The target is a YbjN domain-containing protein from an unclassified Schaalia.

Target sequence: MTETTLHSAPEGKEDPYPVSMSRVKAALAKLEPQPDLSGVADEGGTVQVGERTYSISFFGRRDYLSVRSNWDPDPQSSARSLFRAVNSWNRFRHFPTAYVDRKKDDSFTVVADMVIHCRHGLSDLQLDEEVAHALPCCAQAIDYVQWAYEQMQSDQ

Starting antibody Fv, numbered sequentially along each chain: VH: EVKLEESGGGLVQPGGSMKLSCVASGFLYDIIVMNWVRQSPEKGLDWVAEIGSPMFDNVTHYAESVKGRFTISRDDSKNSVYLQMNNLRPEDTGIYYCTPQEFFKLYWGQGTLVTVSA VL: DVVMTQTPLSLPVSLGDQASISCRSSQSVVSSDGISLLHWFLQKPGQSPKLLIYKASKRDSGVPERFSGSGSGTDFTLKISRVEAEDLGVYFCSQSRHRPITFGGGTKLEIK

In silico complex, binder last:
């Protein structure tokens, strides 16, 4: 063989590289309306976009980036209807995952959790797209659960 | 992207029948409610009918003024909702909007004009 | 049925003014979990209504920040901080707490 064809790696920002919280903050800063990132430290934290608060953190030895939104229903809310509403989301949707959890005071919280697999890194474009997609998806799931809960109350 | 196209409107005499169609895309068909809302100068915006998602057993509801005369249906395989209108009256005149309901958000098509007059 | 009353019926403004539109419901439109099921739509001339604000205060995607909604219970307000020509048209409020969905009679925003 007298010659070898070589494939160069993509240039710069299009190559996957490790995801850090500073890169996540840079991706979030591109959103509209402009988020309040003052609650995001090196290990993660809270993001405010309009009236919505999201939680952002890594897990699984930083293999996964989690974007979460939550809703704390009224303490008098029907557990049965909350579980039914959340389960109906998960039956019809692939993401985000929604669940009902109990807080230390026995009140409920509804969580929508979008998980981004990032063990092998992401390019800047990939991270921007994943972040821009995750927040609205979590908001949609929370809005659905609130609505579905109310529908289940009305039908009784 | 959300896209709505109504059709089937026109002029019809009192007592006549008409079927409206709406093709809707960009929605979560398994969990959304489909509605028809009409608009007239005399009565403004006036909800007509709804058909629930499969999640809620496709339950239908009708405004009292159209009960027994109108039938809403959906065909999710065609992304479509229909309104069969029978025994039409002059007060049914208006612009009929297909209005998918994504949870708390009501979206509107372009509307199709129905005119019921002699 | 829940009656939705809008005031004023007509609101003449100059471009750049602040505008304020009121919507009152005959019954509370707050859900069992405290969610205000009150929504605002704009119908521009020759167009169908379009969602602006849902759940009293949340802007739909693409709605400019100059639009804000507030209120609770039975009394709600839509504000436009700086009216632009594209904001002209008829504004409707709507409630979805009680069956059937009902709408206000509209407020026409127009140039003086």
């Amino acid at each position: 063989m007298t010659e070898t064809t070589l494939h160069s790696a993509p240039e710069g920002k299009e190559d996957p590289y490790p995801v850090s919280m500073s890169r996540v903050k840079a991706a979030l800063a591109k959103l509209e309306p402009q988020p309040d990132l003052s609650g995001v430290a090196d290990e993660g934290g809270t993001v405010q976009v309009g009236e919505r608060t999201y939680s952002i953190s890594f897990f699984g030895r930083r293999d996964y980036l989690s974007v979460r939104s939550n809703w704390d229903p009224d303490p008098q809310s029907s557990a049965r209807s909350l579980f039914r509403a959340v389960n109906s989301w998960n039956r019809f949707r692939h993401f985000p995952t929604a669940y009902v959890d109990r807080k230390k005071d026995d009140s409920f919280t509804v969580v929508a959790d979008m998980v981004i697999h990032c063990r092998h890194g992401l390019s800047d474009l990939q991270l921007d797209e994943e972040v821009a997609h995750a927040l609205p998806c979590c908001a949609q799931a929370i809005d659905y659960v609130q609505w579905a809960y109310e529908q289940m109350q009305s039908d009784q | 992207e959300v896209k709505l196209e109504e059709s089937g409107g026109g002029l019809v005499q009192p007592g006549g029948s008409m079927k409206l169609s709406c093709v809707a895309s960009g929605f979560l068909y398994d969990i959304i409610v489909m509605n028809w809302v009409r608009q007239s100068p005399e009565k403004g915006l006036d909800w007509v009918a709804e058909i629930g998602s499969p999640m809620f057993d496709n339950v239908t509801h009708y405004a009292e003024s159209v009960k027994g005369r109108f039938t809403i249906s959906r065909d999710d395989s065609k992304n479509s909702v229909y309104l069969q209108m029978n025994n039409l009256r002059p007060e049914d005149t208006g612009i009929y909007y297909c209005t998918p309901q994504e949870f708390f958000k009501l979206y509107w098509g372009q509307g199709t004009l129905v005119t019921v007059s002699a | 049925d829940v009656v939705m009353t809008q005031t004023p019926l007509s609101l003449p403004v100059s471009l750049g003014d602040q505008a304020s539109i009121s919507c009152r419901s005959s019954q509370s439109v707050v859900s069992s979990d405290g969610i205000s099921l009150l929504h605002w739509f704009l119908q521009k001339p020759g167009q169908s209504p379009k969602l602006l604000i849902y759940k009293a205060s949340k802007r739909d995607s693409g709605v400019p920040e100059r639009f804000s909604g507030s209120g609770s219970g039975t009394d709600f307000t839509l504000k436009i901080s700086r009216v632009e020509a594209e904001d002209l048209g008829v504004y409707f409020c709507s409630q979805s707490r009680h069956r059937p969905i009902t709408f206000g009679g509209g407020t026409k925003l127009e140039i003086k």

All structures and outcomes described here come from computational prediction and evaluation of the interface, and none is measured.

## Candidate 1: heavy I31L

Heavy I31L improves predicted binding. In CDR-H1, Ile31 rests against target Trp89, Phe92 and Tyr144. Leucine keeps all three and also reaches target Arg93, although heavy Phe103 loses contact with target Gln140. The two side chains are equal in size, so branching farther from the backbone probably suits this aromatic patch better. This candidate becomes the parent, the design on which the next mutations are made.

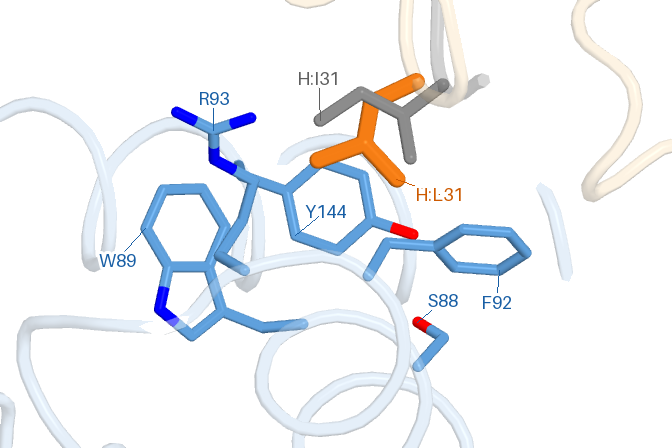
Heavy I31L, with the old side chain in gray, the new one in orange, and target Ser88, Trp89, Phe92, Arg93 and Tyr144 in blue. In every panel, a dashed line is a polar contact in that particular model; the description keeps to bonds found in a majority of the models.

## Candidate 2: heavy D30E

With heavy D30E, predicted binding is essentially unchanged. Both acids lie against target Phe92, and the extra methylene of glutamate finds no new partner. The parent keeps Asp30.

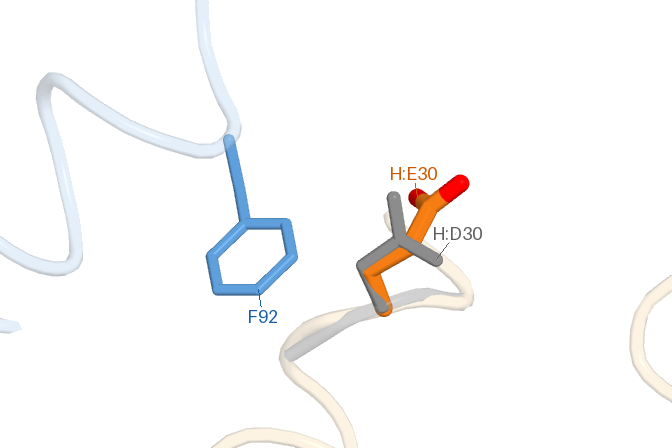
Heavy D30E beside target Phe92.

## Candidate 3: heavy L28F + D30E + V33I + M55L

The calculation favors heavy L28F + D30E + V33I + M55L. In CDR-H1, Phe28 retains the leucine's contacts with target Trp89, Arg93 and Gln140, Glu30 stays on target Phe92, and Ile33 adds target Gln151 to the existing contact with Trp147. In CDR-H2, Leu55 still touches target Ser88 but exchanges Phe92 for Arg84, with which it also forms a backbone hydrogen bond.

Heavy Pro54 now covers target Phe92, heavy Phe56 reaches target Met152, and heavy Phe103 meets target Trp89. Broader nonpolar packing plausibly outweighs the lost hydrogen bonds to target Gln140 and Arg52, but no single mutation can be credited. All four are carried forward.

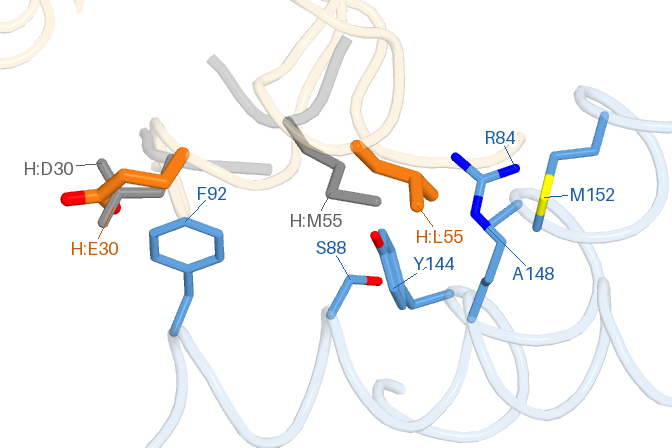
Heavy M55L and D30E with target Arg84, Ser88, Phe92, Tyr144, Ala148 and Met152.

## Candidate 4: heavy F103W

Heavy F103W brings neither a predicted gain nor a loss. In CDR-H3, Phe103 sits against target Trp89, Asp143, Tyr144 and Trp147, and its backbone hydrogen-bonds to Trp147. Tryptophan preserves these contacts and adds target Gln140, while heavy Phe104 loses target Asp143. The site appears to accommodate a larger ring without profiting from it, and Phe103 stays.

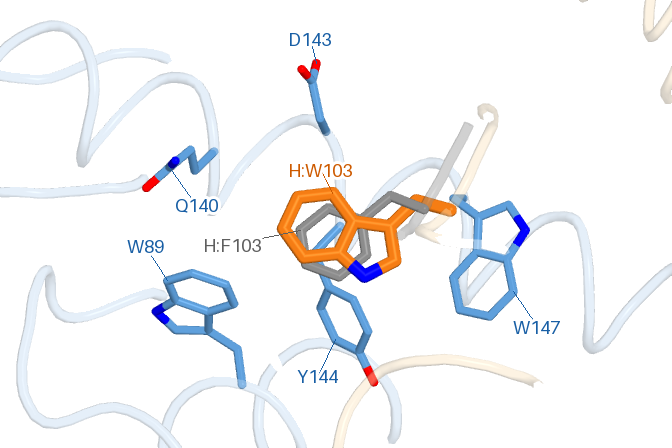
Heavy F103W among target Trp89, Gln140, Asp143, Tyr144 and Trp147.

## Candidate 5: heavy F104K

Computed binding falls sharply with heavy F104K. The parent's Phe104, also in CDR-H3, packs against target Asp143, Gln146 and Trp147, whereas the mutant cannot be placed reliably on the target. Lysine might seem a good partner for the aspartate, but a flexible, charged chain probably cannot replace the ring's flat surface. The mutation is discarded.

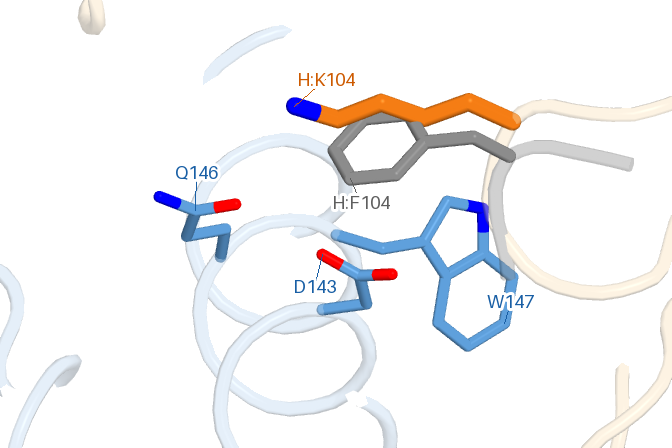
Heavy F104K with target Asp143, Gln146 and Trp147.

## Candidate 6: heavy F104V

Heavy F104V is strongly disfavored by the calculation. Again no dependable binding arrangement emerges. Valine is nonpolar but short, so together with the lysine result this suggests that the position needs the reach and shape of phenylalanine as well as its hydrophobicity. Phe104 is retained.

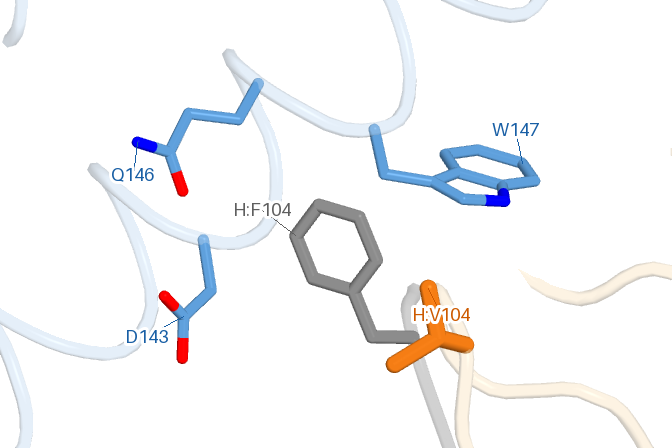
Heavy F104V with target Asp143, Gln146 and Trp147.

## Candidate 7: heavy E102G

Heavy E102G yields a predicted gain. This CDR-H3 glutamate hydrogen-bonded to target Gln140 in the starting design but has no stable partner in the parent, and glycine only grazes target Trp147. Heavy Leu55 gains target Met152, while heavy Phe103 loses both its packing and its hydrogen bond with Trp147, and light Asp33 loses its bond to the backbone of target Asp74.

These contacts do not readily explain the result. Removing an unpaired charge, or letting the loop relax, may be responsible. The candidate becomes the new parent.

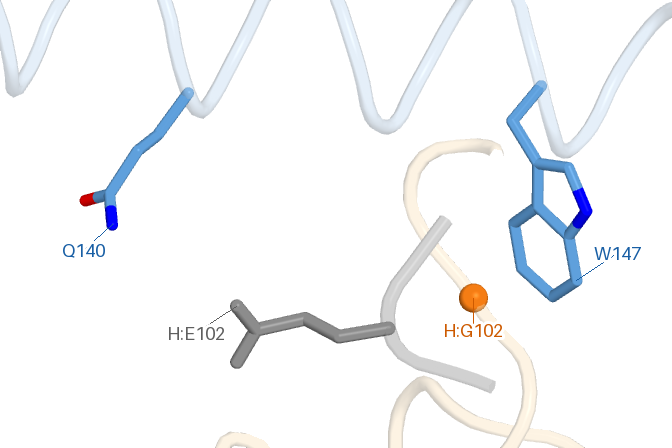
Heavy E102G near target Gln140 and Trp147.

## Candidate 8: light V29L

Light V29L reduces predicted binding. Neither residue makes lasting contact with the target, so the effect is presumably indirect, through the shape of CDR-L1. Light Ser31 loses its hydrogen bond to target Glu150, light Ser32 gains a backbone bond to it, and light Asp33 moves away from like charges on the target. These mixed changes give no clear cause, and Val29 stays.

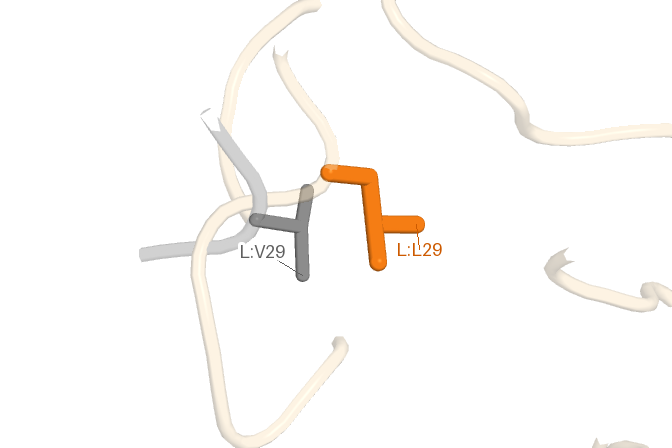
Light V29L, with no target residue close enough to be drawn.

## Candidate 9: light R97K

After light R97K, computed binding is about the same. In CDR-L3, Arg97 hydrogen-bonds to target Ser154, and lysine keeps a link to that residue through a backbone hydrogen bond. Either long, basic side chain seems acceptable, and the parent keeps arginine.

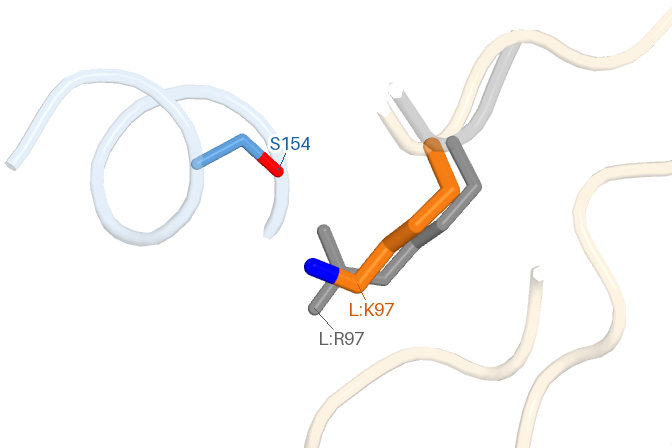
Light R97K beside target Ser154.

## Candidate 10: heavy F28Y + L31I + F104S, light I35Y

Heavy F28Y + L31I + F104S with light I35Y is far less likely to bind, by the model. No trustworthy complex is predicted. The mutations add a hydroxyl to the ring lying on target Trp89, Arg93 and Gln140, reverse the earlier gain at heavy 31, remove the ring on target Gln146 and Trp147, and enlarge the CDR-L1 residue touching Gln146. Given the other replacements of Phe104, serine is a likely contributor, although it is not tested alone. None is kept.

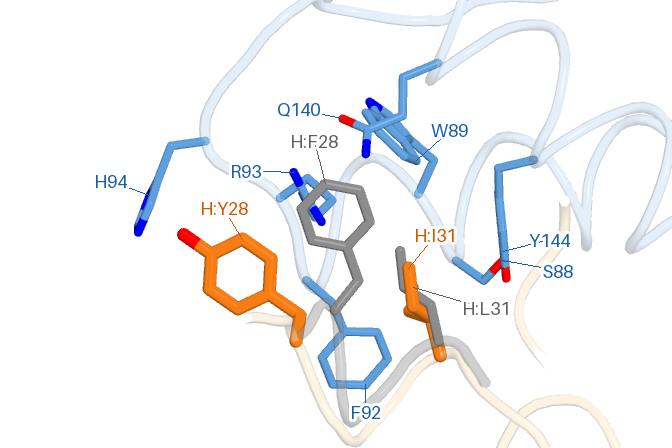
Heavy L31I and F28Y with target Ser88, Trp89, Phe92, Arg93, His94, Gln140 and Tyr144.

## Candidate 11: heavy E30R

Heavy E30R leaves predicted binding about where it was. Arginine lies on target Phe92 just as glutamate does, and heavy Phe104 picks up a contact with target Glu150. Aspartate, glutamate and arginine thus behave alike, suggesting that charge matters little here. Glu30 remains.

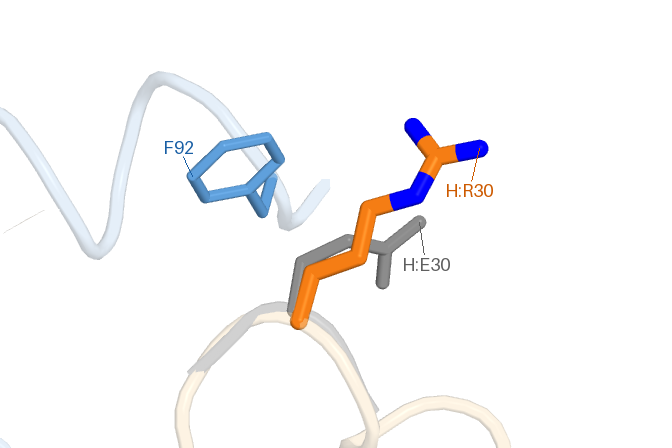
Heavy E30R beside target Phe92.

## Candidate 12: heavy F103A

Heavy F103A causes a large predicted loss. Alanine touches target Asp143, Tyr144 and Trp147 but cannot reach Trp89 or Gln140. Heavy Phe104 also loses target Gln146 and Trp147, and heavy Ile33 loses target Gln151. New polar links from the light chain to target Glu150 do not compensate. Since tryptophan is tolerated, a large ring probably both fills this site and holds its neighbors in place. The parent stands.

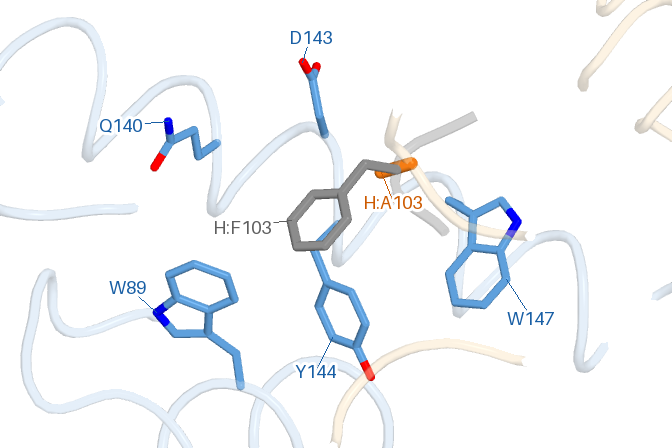
Heavy F103A among target Trp89, Gln140, Asp143, Tyr144 and Trp147.

## Candidate 13: heavy L31A + I33E + F56R + F103L

With heavy L31A + I33E + F56R + F103L, predicted binding is greatly reduced. The model finds no convincing placement for the antibody. Positions 31 and 103 both shrink where they had covered target Trp89 and Tyr144. Charges replace Ile33, which lay on target Trp147 and Gln151, and Phe56, which lay on Gln151 and Met152. Lost packing and the cost of burying charge are plausible causes, but their shares cannot be separated. The set is dropped.

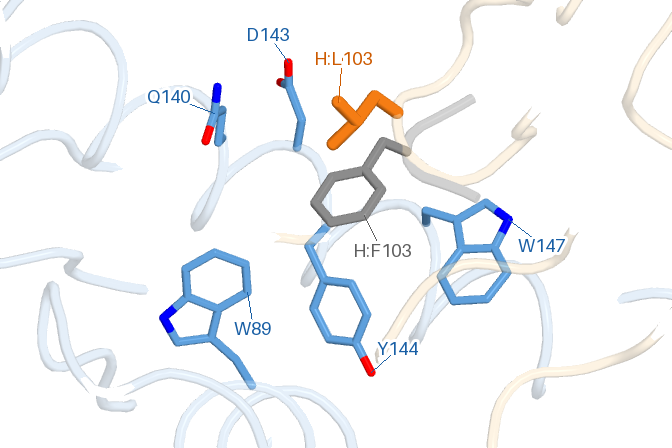
Heavy F103L with target Trp89, Gln140, Asp143, Tyr144 and Trp147.

## Candidate 14: heavy L55V, light S32F + I35Q + R97S

Computed binding goes down steeply for heavy L55V with light S32F + I35Q + R97S. Heavy Val55 keeps target Ser88 and the backbone bond to Arg84, but trades packing on Arg84 and Met152 for Phe92. Light Phe32 meets target Tyr149 and now bonds to Glu150 through the backbone. Light Gln35 and Ser97 lose the parent's contacts with target Gln146 and Ser154, respectively.

Heavy Pro54, heavy Phe56 and light Ser31 also lose contacts. The interface seems to loosen on both chains, with no single mutation identifiable as the cause, and the parent is retained.

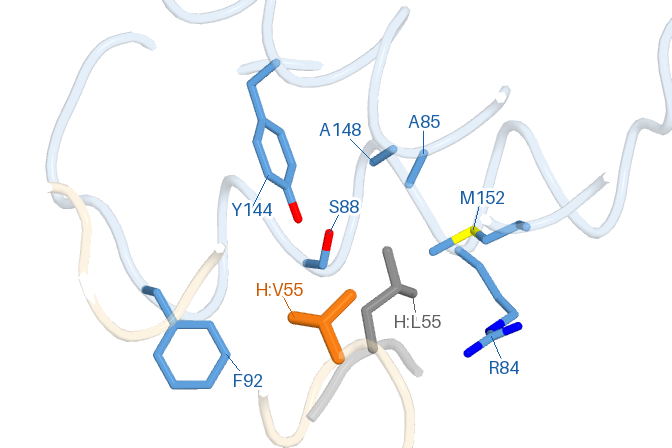
Heavy L55V with target Arg84, Ala85, Ser88, Phe92, Tyr144, Ala148 and Met152.

## What the predictions favor

The best design is candidate 7, carrying heavy L28F + D30E + I31L + V33I + M55L + E102G and the original light chain. Its interface is confidently modelled, and its predicted binding is much improved over the start.

Final sequence: VH: EVKLEESGGGLVQPGGSMKLSCVASGFFYELIIMNWVRQSPEKGLDWVAEIGSPLFDNVTHYAESVKGRFTISRDDSKNSVYLQMNNLRPEDTGIYYCTPQGFFKLYWGQGTLVTVSA VL: DVVMTQTPLSLPVSLGDQASISCRSSQSVVSSDGISLLHWFLQKPGQSPKLLIYKASKRDSGVPERFSGSGSGTDFTLKISRVEAEDLGVYFCSQSRHRPITFGGGTKLEIK

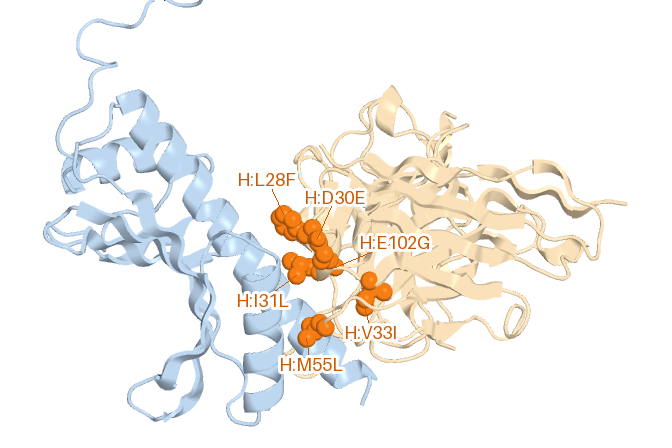
The final complex, with the target in pale blue, the binder in pale orange, and side chains that differ from the start as orange spheres.

The predictions favor nonpolar coverage of the target's helical surface around Trp89, Phe92, Tyr144 and Trp147. The clearest requirements are a large aromatic at heavy 103 and phenylalanine at heavy 104. Leucine is preferred to isoleucine at heavy 31, and glycine to an unpaired glutamate at heavy 102. Heavy Phe28, Ile33 and Leu55, supported only as a group, extend the packing alongside Pro54 and Phe56. Heavy 30 accepts either charge.

The light chain supplies mostly polar contacts: Ser31 and Ser32 with target Glu150, arginine or lysine at 97 with target Ser154, and salt bridges from Lys58 and Arg99 to target Glu51 and Asp155. Light Ile35 adds packing on target Gln146. The calculations argue against lengthening light Val29, against combinations that strip packing or put charges into the nonpolar patch, and above all against giving up either CDR-H3 phenylalanine for a small residue.